The target is a YgjP-like metallopeptidase domain-containing protein from Clostridium sp. DSM 8431, and the sequence used may be just one domain of it. The site consists of an exposed strand edge, the loop leading into it and a neighbouring helix.

Target sequence: MFLGEVYKKVVIEQEFLKREFVCIDKDRLLINVKNKENELKVLEKFFREQCKTYIKEIVKEYISITGLVPKEIKIKEQKTKWGCCTYDNRIFINWKLIMARKSAIKYVIVHEMCHILEKNHSKNFWNKVNEFFPNYKIEDIYLKENGYLMKLKN

Starting minibinder, 69 residues: SHLPPYYFRADAAQAREIFRLLRLIAASRSPRERDRLNDELDRHIRRVMRELLRSGRPLNGYAARALAQ

Computed backbone of the complex, before any changes:
């Protein structure tokens, strides 16, 4: 999955290929590698780069909407979380979140940005989340039910 | 090889040209022909990425960084 869409994975091995690439063609994810052993590494790097680019765009959007400014936004490998916000307002996003639908990605960003105002999951925190992202529970349920699908292996 | 992979979205026509070039690379008979075909593929991919920058599609920020190398 990528941005909540299911793609047909097509691996193309070409030993004479000078530069590897990942291409999205309508409903196909084309992974072009010099050898088969590079497939997962190239695909993970693709998802990490897409996640980095997309979350920066979303953070810019919500800075404008909310006035909340994180000190830092980065991607991270995380086992049990979609994101976190540090004491000093640094936001780290699990790169696997790029596989979720766009609305769920935006929800996670808003959730972590609201920790700039409230460091715990108090009622006031959830009121702020709801203020900036009405109906956030829909996305929270989606991530709980579908999070196990957001991996590179079948 | 040592260069980071390209990442991009292609329409049907752009993808067909990529497959054509990949087939020619697979069938190539000499290192010189392989170099020529790989250069042609690189030029095509970079053209596709420039078109993405104009369109405002989700990969545009990455395409700008990759082209600026």
């Amino acid at each position: 999955m990528f941005l909540g869409e299911v793609y047909k994975k097509v691996v193309i091995e070409q030993e004479f290929l000078k530069r590897e690439f990942v291409c999205i063609d309508k409903d196909r994810l084309l992974i072009n590698v010099k050898n088969k052993e590079n497939e997962l590494k190239v695909l993970e790097k693709f998802f990490r780069e897409q996640c980095k680019t997309y979350i920066k765009e979303i953070v810019k959007e919500y800075i404008s909407i909310t006035g909340l400014v994180p000190k830092e936004i980065k991607i991270k490998e995380q086992k049990t979380k979609w994101g976190c916000c540090t004491y000093d307002n640094r936001i780290f996003i699990n790169w696997k979140l790029i596989m979720a639908r766009k609305s769920a990605i935006k929800y996670v960003i808003v959730h972590e940005m609201c920790h700039i105002l409230e460091k715990n999951h108090s009622k006031n925190f959830w009121n702020k989340v709801n203020e900036f992202f009405p109906n956030y529970k829909i996305e929270d349920i989606y991530l709980k039910e579908n999070g196990y699908l957001m991996k590179l292996k079948n | 090889s040592h260069l980071p992979p390209y990442y991009f979205r292609a329409d049907a026509a752009q993808a067909r040209e990529i497959f054509r070039l990949l087939r020619l690379i697979a069938a190539s008979r000499s290192p010189r022909e392989r170099d020529r075909l790989n250069d042609e593929l690189d030029r095509h991919i970079r053209r596709v990425m420039r078109e993405l920058l104009r369109s405002g599609r989700p990969l545009n920020g990455y395409a700008a960084r990759a082209l600026a190398q």

All structures and binding effects described here were computed, and none were measured.

At the start, binder residues 6 to 10 ran alongside target E20 to I24, pairing backbone to backbone. The binder's first two helices covered target I12, F16, F21 and their neighbours, while its C-terminal part reached the target helix around E49 and T53. A script chose the mutations, each time applying them to the best design so far, called the working design below.

## Mutant 1: Y6F

The predicted consequence of Y6F was essentially unchanged binding. Removing the hydroxyl from this binder strand residue cost a hydrogen bond to target R19, but the ring still lay against that arginine and the backbone still paired with target E20 and V22. The hydroxyl therefore seemed dispensable. The starting sequence remained the working design.

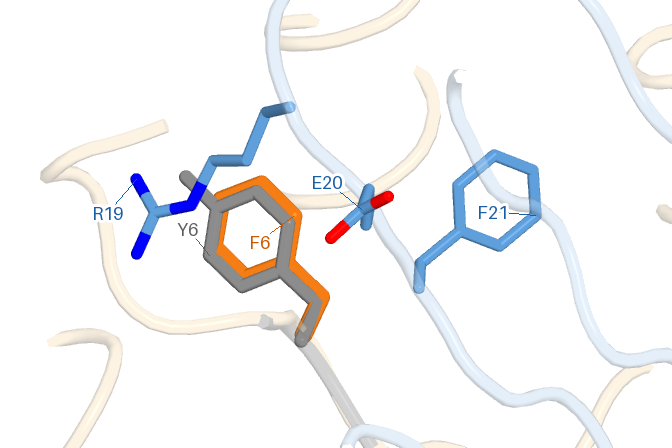
Y6F beside target R19, E20 and F21, with the old side chain in gray, the new one in orange and target residues in blue. Only one of the repeated predictions is pictured each time, with dashes for its possible hydrogen bonds; a bond that most other predictions lack is treated as absent in the text.

## Mutant 2: A63T

Relative to the working design, A63T was predicted to bind better. Neither residue at this position in the binder's third helix made lasting contact with the target. Nearby, however, binder G61 gained a backbone hydrogen bond to target E57, while some packing against target I12, E20 and R28 was lost. Threonine may have acted indirectly, by adjusting how the helix sat. A63T was carried forward.

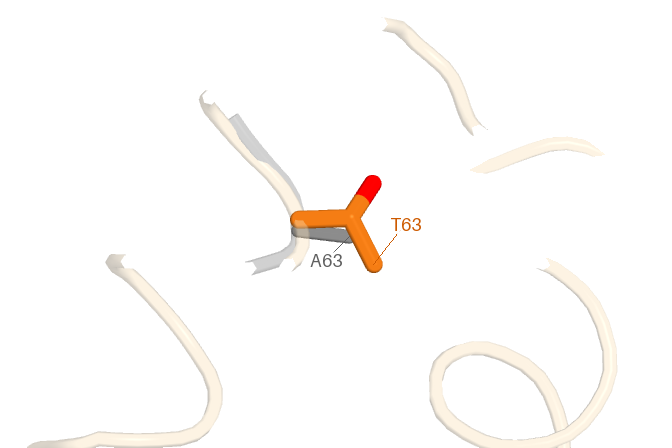
A63T, with no target residue close enough to be drawn.

## Mutant 3: R9P+A10G

Built from the working design, R9P+A10G was by far the weaker binder in the prediction. Binder R9 had rested against target I24, and A10 had paired with the backbone of I24. The mutant could not be placed reliably on the target. Proline restricts backbone geometry and glycine loosens it, so either could have upset the end of the pairing strand.

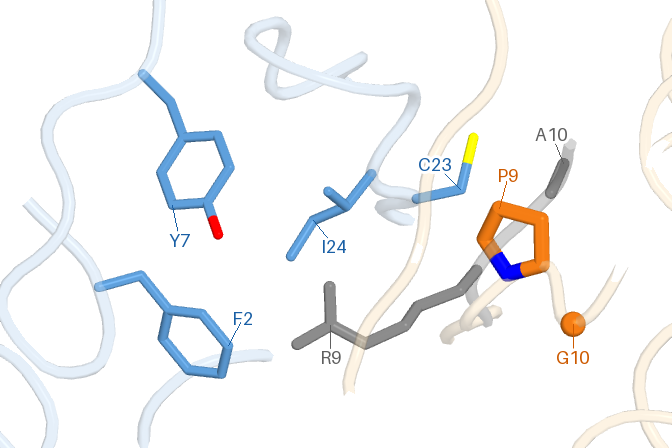
R9P+A10G near target F2, Y7, C23 and I24.

## Mutant 4: F8Y+R34Y

For F8Y+R34Y, modelled binding was far weaker than that of the working design. Binder F8 had sat against target F21 and C23 in the middle of the paired strand, and R34, in the second helix, had leaned on target F16. No dependable bound arrangement emerged. A hydroxyl pushed into the nonpolar surroundings of F8 is one plausible cause, but R34Y could also have been responsible.

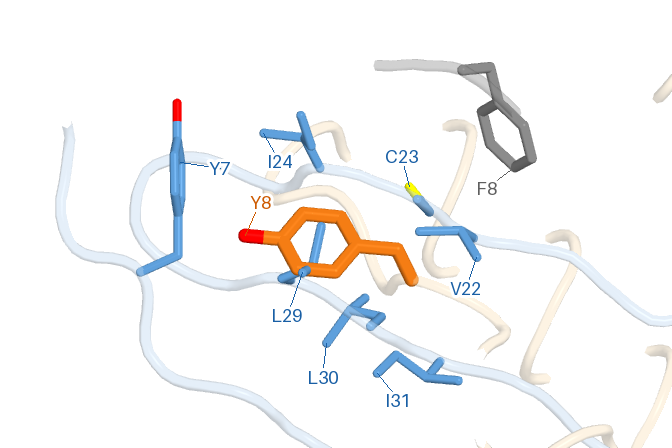
F8Y, with the mutant laid onto the earlier design's pose, near target V22, C23, I24 and L30.

## Mutant 5: N38Q

N38Q weakened predicted binding. Like the asparagine, the glutamine in the binder's second helix hydrogen-bonded to the backbone of target F16 and K18 and touched L17 and K18. Elsewhere, binder D35 gained a salt bridge to target K18, but binder I25 left target F16 and the hydrogen bonds to target T53 and E57 disappeared. Accommodating the extra methylene may have shifted the binder slightly.

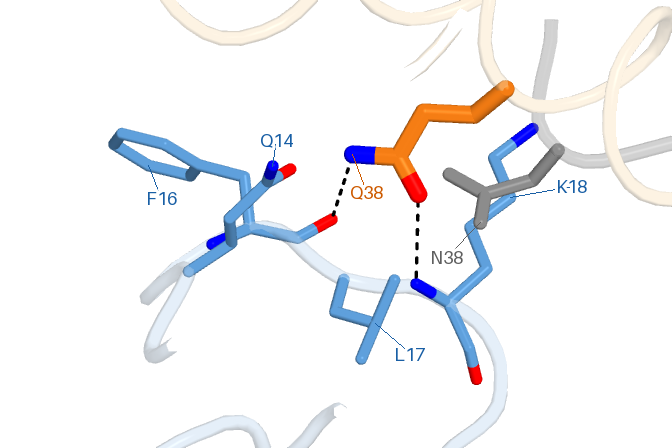
N38Q beside target Q14, F16, L17 and K18.

## Mutant 6: L3E+F8L

Compared with the working design, L3E+F8L was expected to bind worse. Glutamate in the binder's N-terminal loop added a salt bridge to target R19, and leucine at position 8 kept both the strand pairing and the contacts with target F21 and C23. Yet the binder's third helix lost contacts with target E49, T53 and E57. The local chemistry did not explain this, and neither mutation could be singled out.

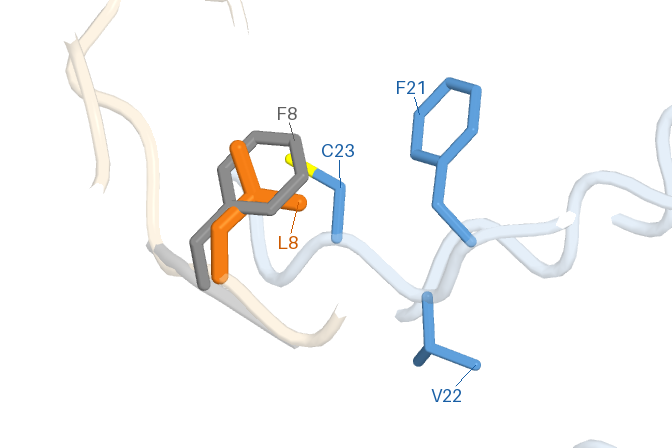
F8L against target F21, V22 and C23.

## Mutant 7: R9S+I45V

The R9S+I45V mutant came out as a much weaker predicted binder than the working design. Serine only grazed target I24, where the long arginine had lain against it, while valine in the second helix still reached target F21. The binder also lost packing with target I12 and F16 and a hydrogen bond to the F16 backbone, despite gaining contacts elsewhere. Shortening both side chains may have loosened the fit.

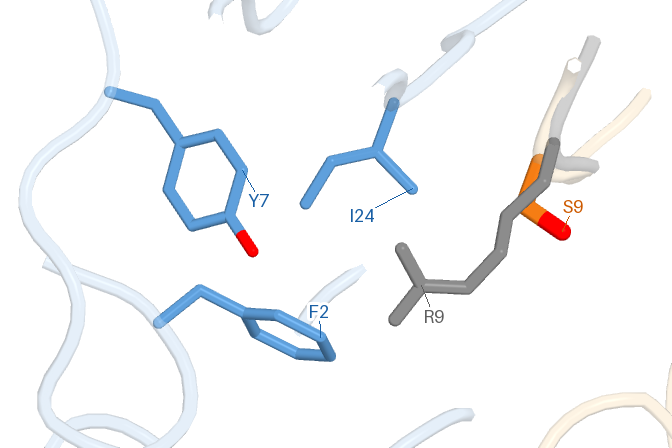
R9S near target F2, Y7 and I24.

## Mutant 8: D11N+D42E

Computed binding of D11N+D42E was on par with the working design. Binder loop position 11 stayed clear of the target. In the second helix, the longer glutamate formed a salt bridge with target R19, which aspartate had hardly reached, and binder R46 no longer sat close to that like charge. These changes looked favorable but brought no net gain, perhaps because exposed salt bridges compete with water. The pair was not kept.

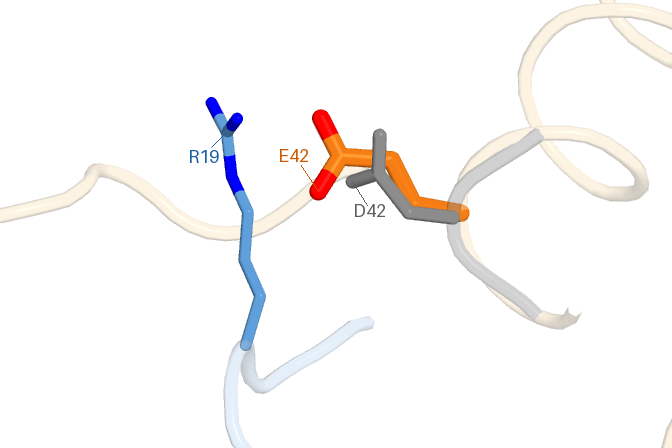
D42E beside target R19.

## Mutant 9: Y7L

The consequence of Y7L was greatly weakened binding in the model. The binder's tyrosine had extended from the paired strand to touch target V22, K45, F46 and E49. Leucine kept V22 and F46 but fell short of K45 and E49. As the only mutation, it pointed clearly to a need for more than hydrophobicity: the ring's reach across to the target helix probably mattered.

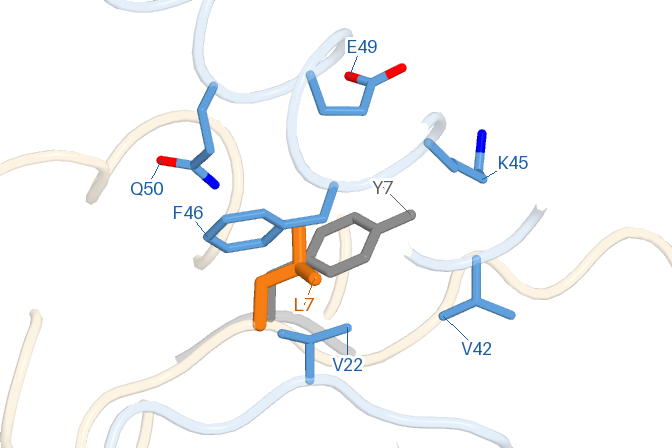
Y7L among target V22, K45, F46 and E49.

## Mutant 10: P4T+S28V

Relative to the working design, P4T+S28V was predicted to bind worse. Threonine retained the backbone hydrogen bond from binder position 4 to target R19, while valine in the loop after the first helix gave up serine's marginal contact with target F16. Binder contacts with target E49, T53 and E57 were also lost. Proline's rigidity may have helped orient the strand, though its role was not isolated.

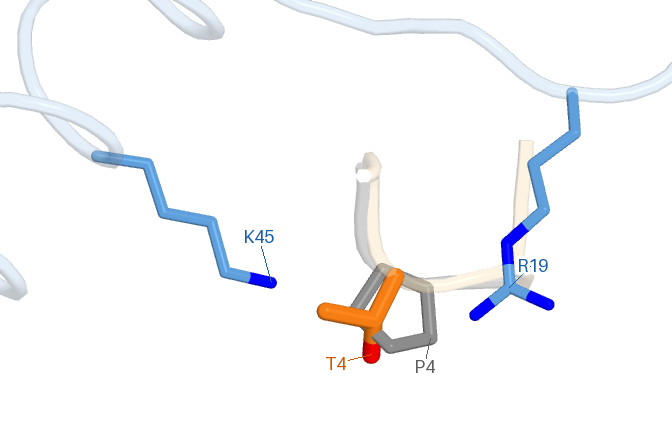
P4T near target R19 and K45.

## Mutant 11: Y6R

Made from the working design, Y6R was a far weaker binder by prediction. The strand pairing survived, but the new arginine put a positive charge next to target R19. Binder D42 gained a salt bridge to R19, while binder Y7 lost target E49 and G61 lost target E57. Since phenylalanine had been tolerated without the tyrosine's hydrogen bond, charge repulsion or loss of the ring was the likelier cause.

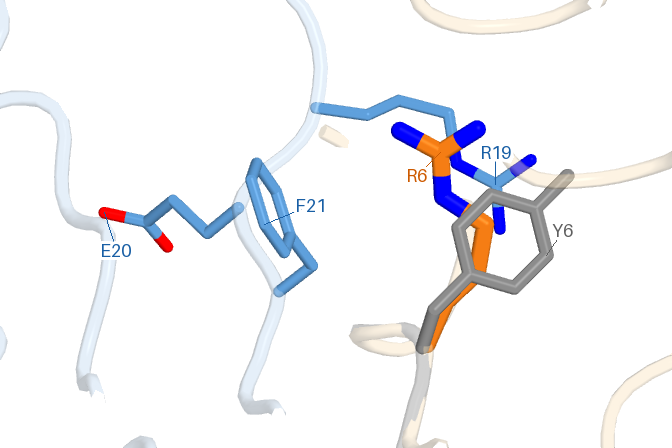
Y6R beside target R19, E20 and F21.

## Mutant 12: A26R+L59D

For A26R+L59D, expected binding was weaker than that of the working design. Alanine in the first helix had only brushed target Q14, whereas arginine hydrogen-bonded to the backbone of target E13. Aspartate at binder loop position 59 lost leucine's light contact with target Q50, and the nearby G61 bond to target E57 disappeared. The added charge may have unsettled that loop, but the mutations were not tested separately.

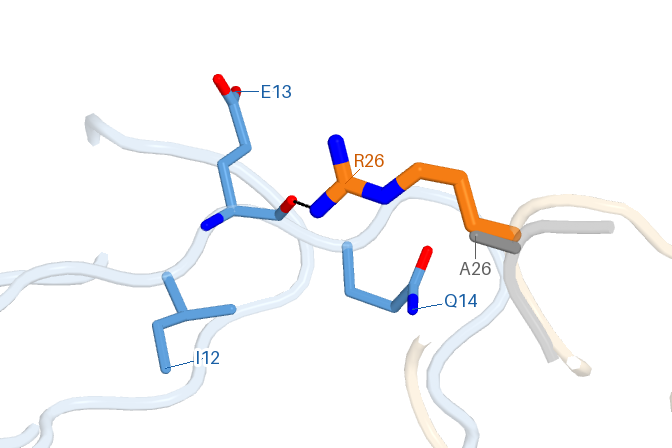
A26R near target I12, E13 and Q14.

## Mutant 13: R65L

R65L reduced predicted binding. From the binder's third helix, arginine had formed a salt bridge with target E49 and a hydrogen bond with T53. Leucine could make neither and did not engage the target. Binder N60 also lost target T53, and G61 lost E57, suggesting that the arginine helped hold this whole segment against the polar face of the target helix.

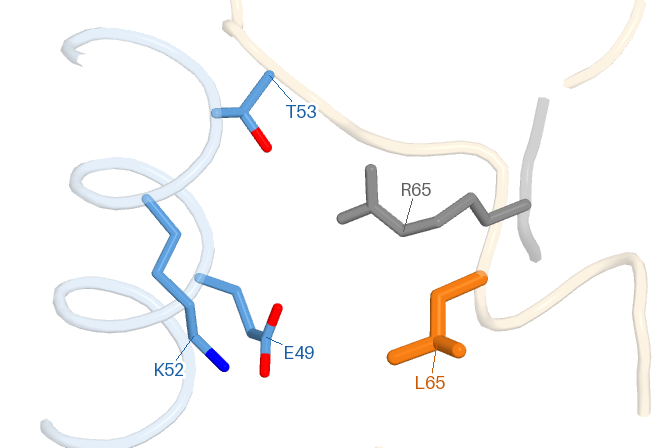
R65L near target E49, K52 and T53.

## Mutant 14: F19M+P58A

In the model, F19M+P58A bound about as well as the working design. Methionine in the binder's first helix kept phenylalanine's contact with target I12 but not with L30. Loop position 58 made no sustained contact either way, although neighbouring L59 picked up target F2. A flexible hydrophobic residue seemed adequate at position 19, at least in this pairing. The working design stayed as it was.

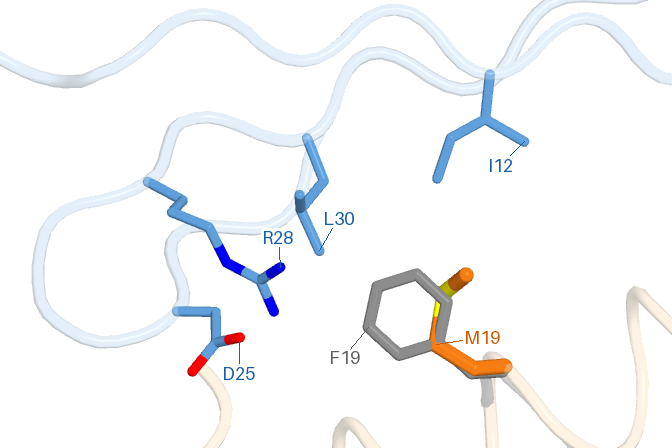
F19M near target I12, D25, R28 and L30.

## Mutant 15: Y6F+L52N

Built from the working design, Y6F+L52N was the stronger predicted binder. Phenylalanine again kept the strand pairing and the contact with target R19, minus the hydrogen bond. Position 52, in the binder's second helix, stayed off the target. Elsewhere, binder L3 reached target K18, D42 formed a salt bridge with target R19 and L59 settled against target Q50, while P5 lost target V42.

Y6F alone had been neutral, which hints at an indirect contribution from L52N. That earlier test lacked A63T, however, and L52N was never tried alone. Both mutations were carried forward.

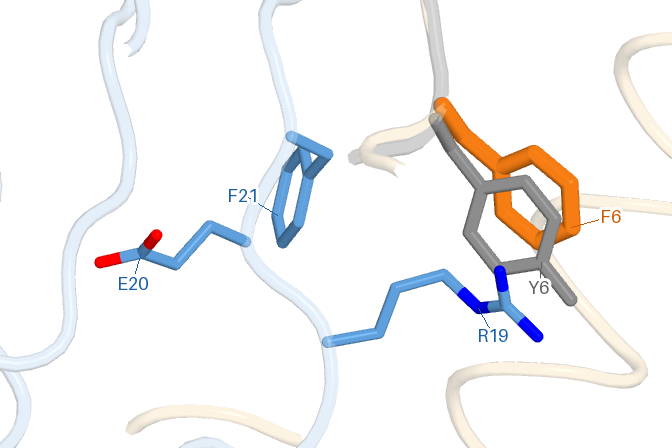
Y6F next to target R19, E20 and F21.

## Mutant 16: L3A

Modelled binding of L3A was weaker than that of the new working design. The binder's leucine had spanned target K18 and R19, but alanine reached only R19. Binder P5 also lost target K45, and the D42 salt bridge to R19 broke. A larger side chain lying along the aliphatic stems of these basic residues probably steadied the binder's N-terminus.

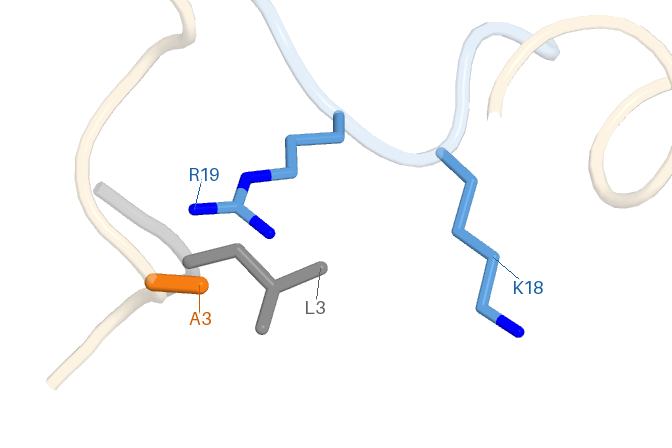
L3A beside target K18 and R19.

## Mutant 17: A15V

A15V left predicted binding about the same. Alanine in the binder's first helix had scarcely met target D25, whereas valine touched both D25 and L30. There was apparently room for the extra bulk, but filling it brought no benefit, and the mutation was not kept.

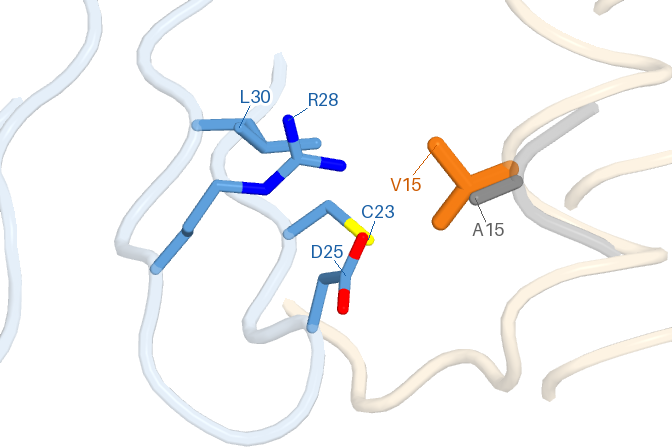
A15V near target C23, D25, R28 and L30.

## Mutant 18: R46Q+R65N

Relative to the working design, R46Q+R65N was computed to bind worse. Glutamine in the second helix removed a positive charge near target R19, but asparagine at position 65 lost the bonds to target E49 and T53. Binder contacts from L3 to target K18, P5 to K45 and D42 to R19 also went. The result agreed with R65L, though a cost from R46Q could not be excluded.

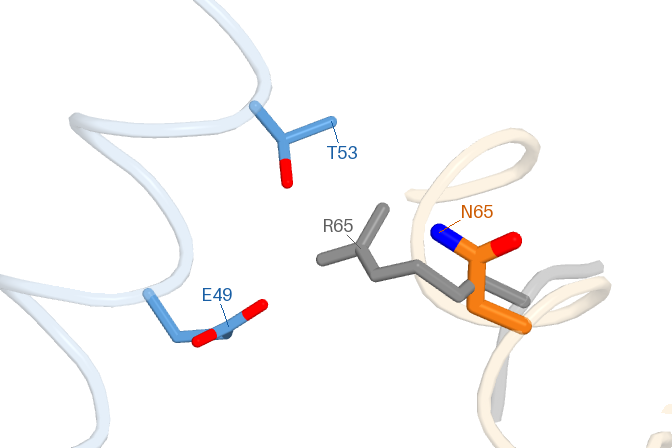
R65N near target E49 and T53.

## The final design

The best design was mutant 15, carrying Y6F+L52N+A63T. It was predicted to bind far better than the start, with a confidently modelled interface.

Final sequence: SHLPPFYFRADAAQAREIFRLLRLIAASRSPRERDRLNDELDRHIRRVMRENLRSGRPLNGYTARALAQ

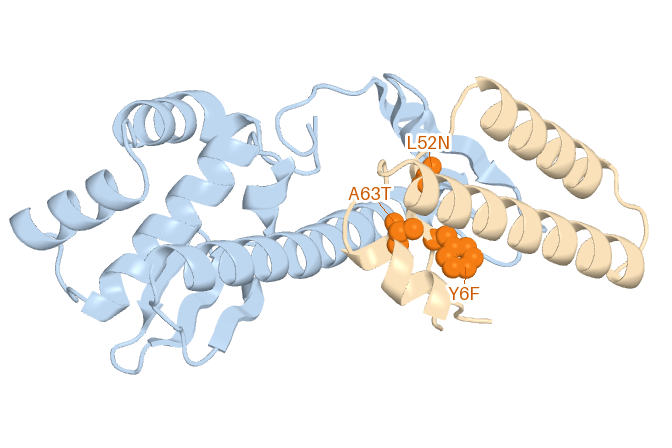
The final complex, with the target in pale blue, the binder in pale orange and side chains that differ from the start as orange spheres.

## What the target wants

The predictions favored a binder strand paired with target E20 to I24. It did best with an uncharged aromatic at position 6 beside target R19 and with Y7 reaching target K45 and E49. Keeping F8 against target F21 and C23, along with R9 and A10, looked prudent, although these were only changed in double mutants.

Around the strand, the models favored leucine at binder position 3 over target K18 and R19, asparagine at 38 for the target loop's backbone, and arginine at 65 for target E49 and T53. Hydrophobic binder residues 18, 19, 25 and 45 covered target I12, F16 and F21, with some apparent latitude at 19. Positions off the interface also deserved attention, since T63 and possibly N52 helped without touching the target.

The predictions argued against a positive charge at binder position 6, smaller side chains at 3 or 7, a longer one at 38 and replacing R65 with a shorter neutral residue. An added salt bridge was no guarantee of improvement, and many weaker mutants had lost the hydrogen bond from binder G61 to target E57, often far from the mutation itself.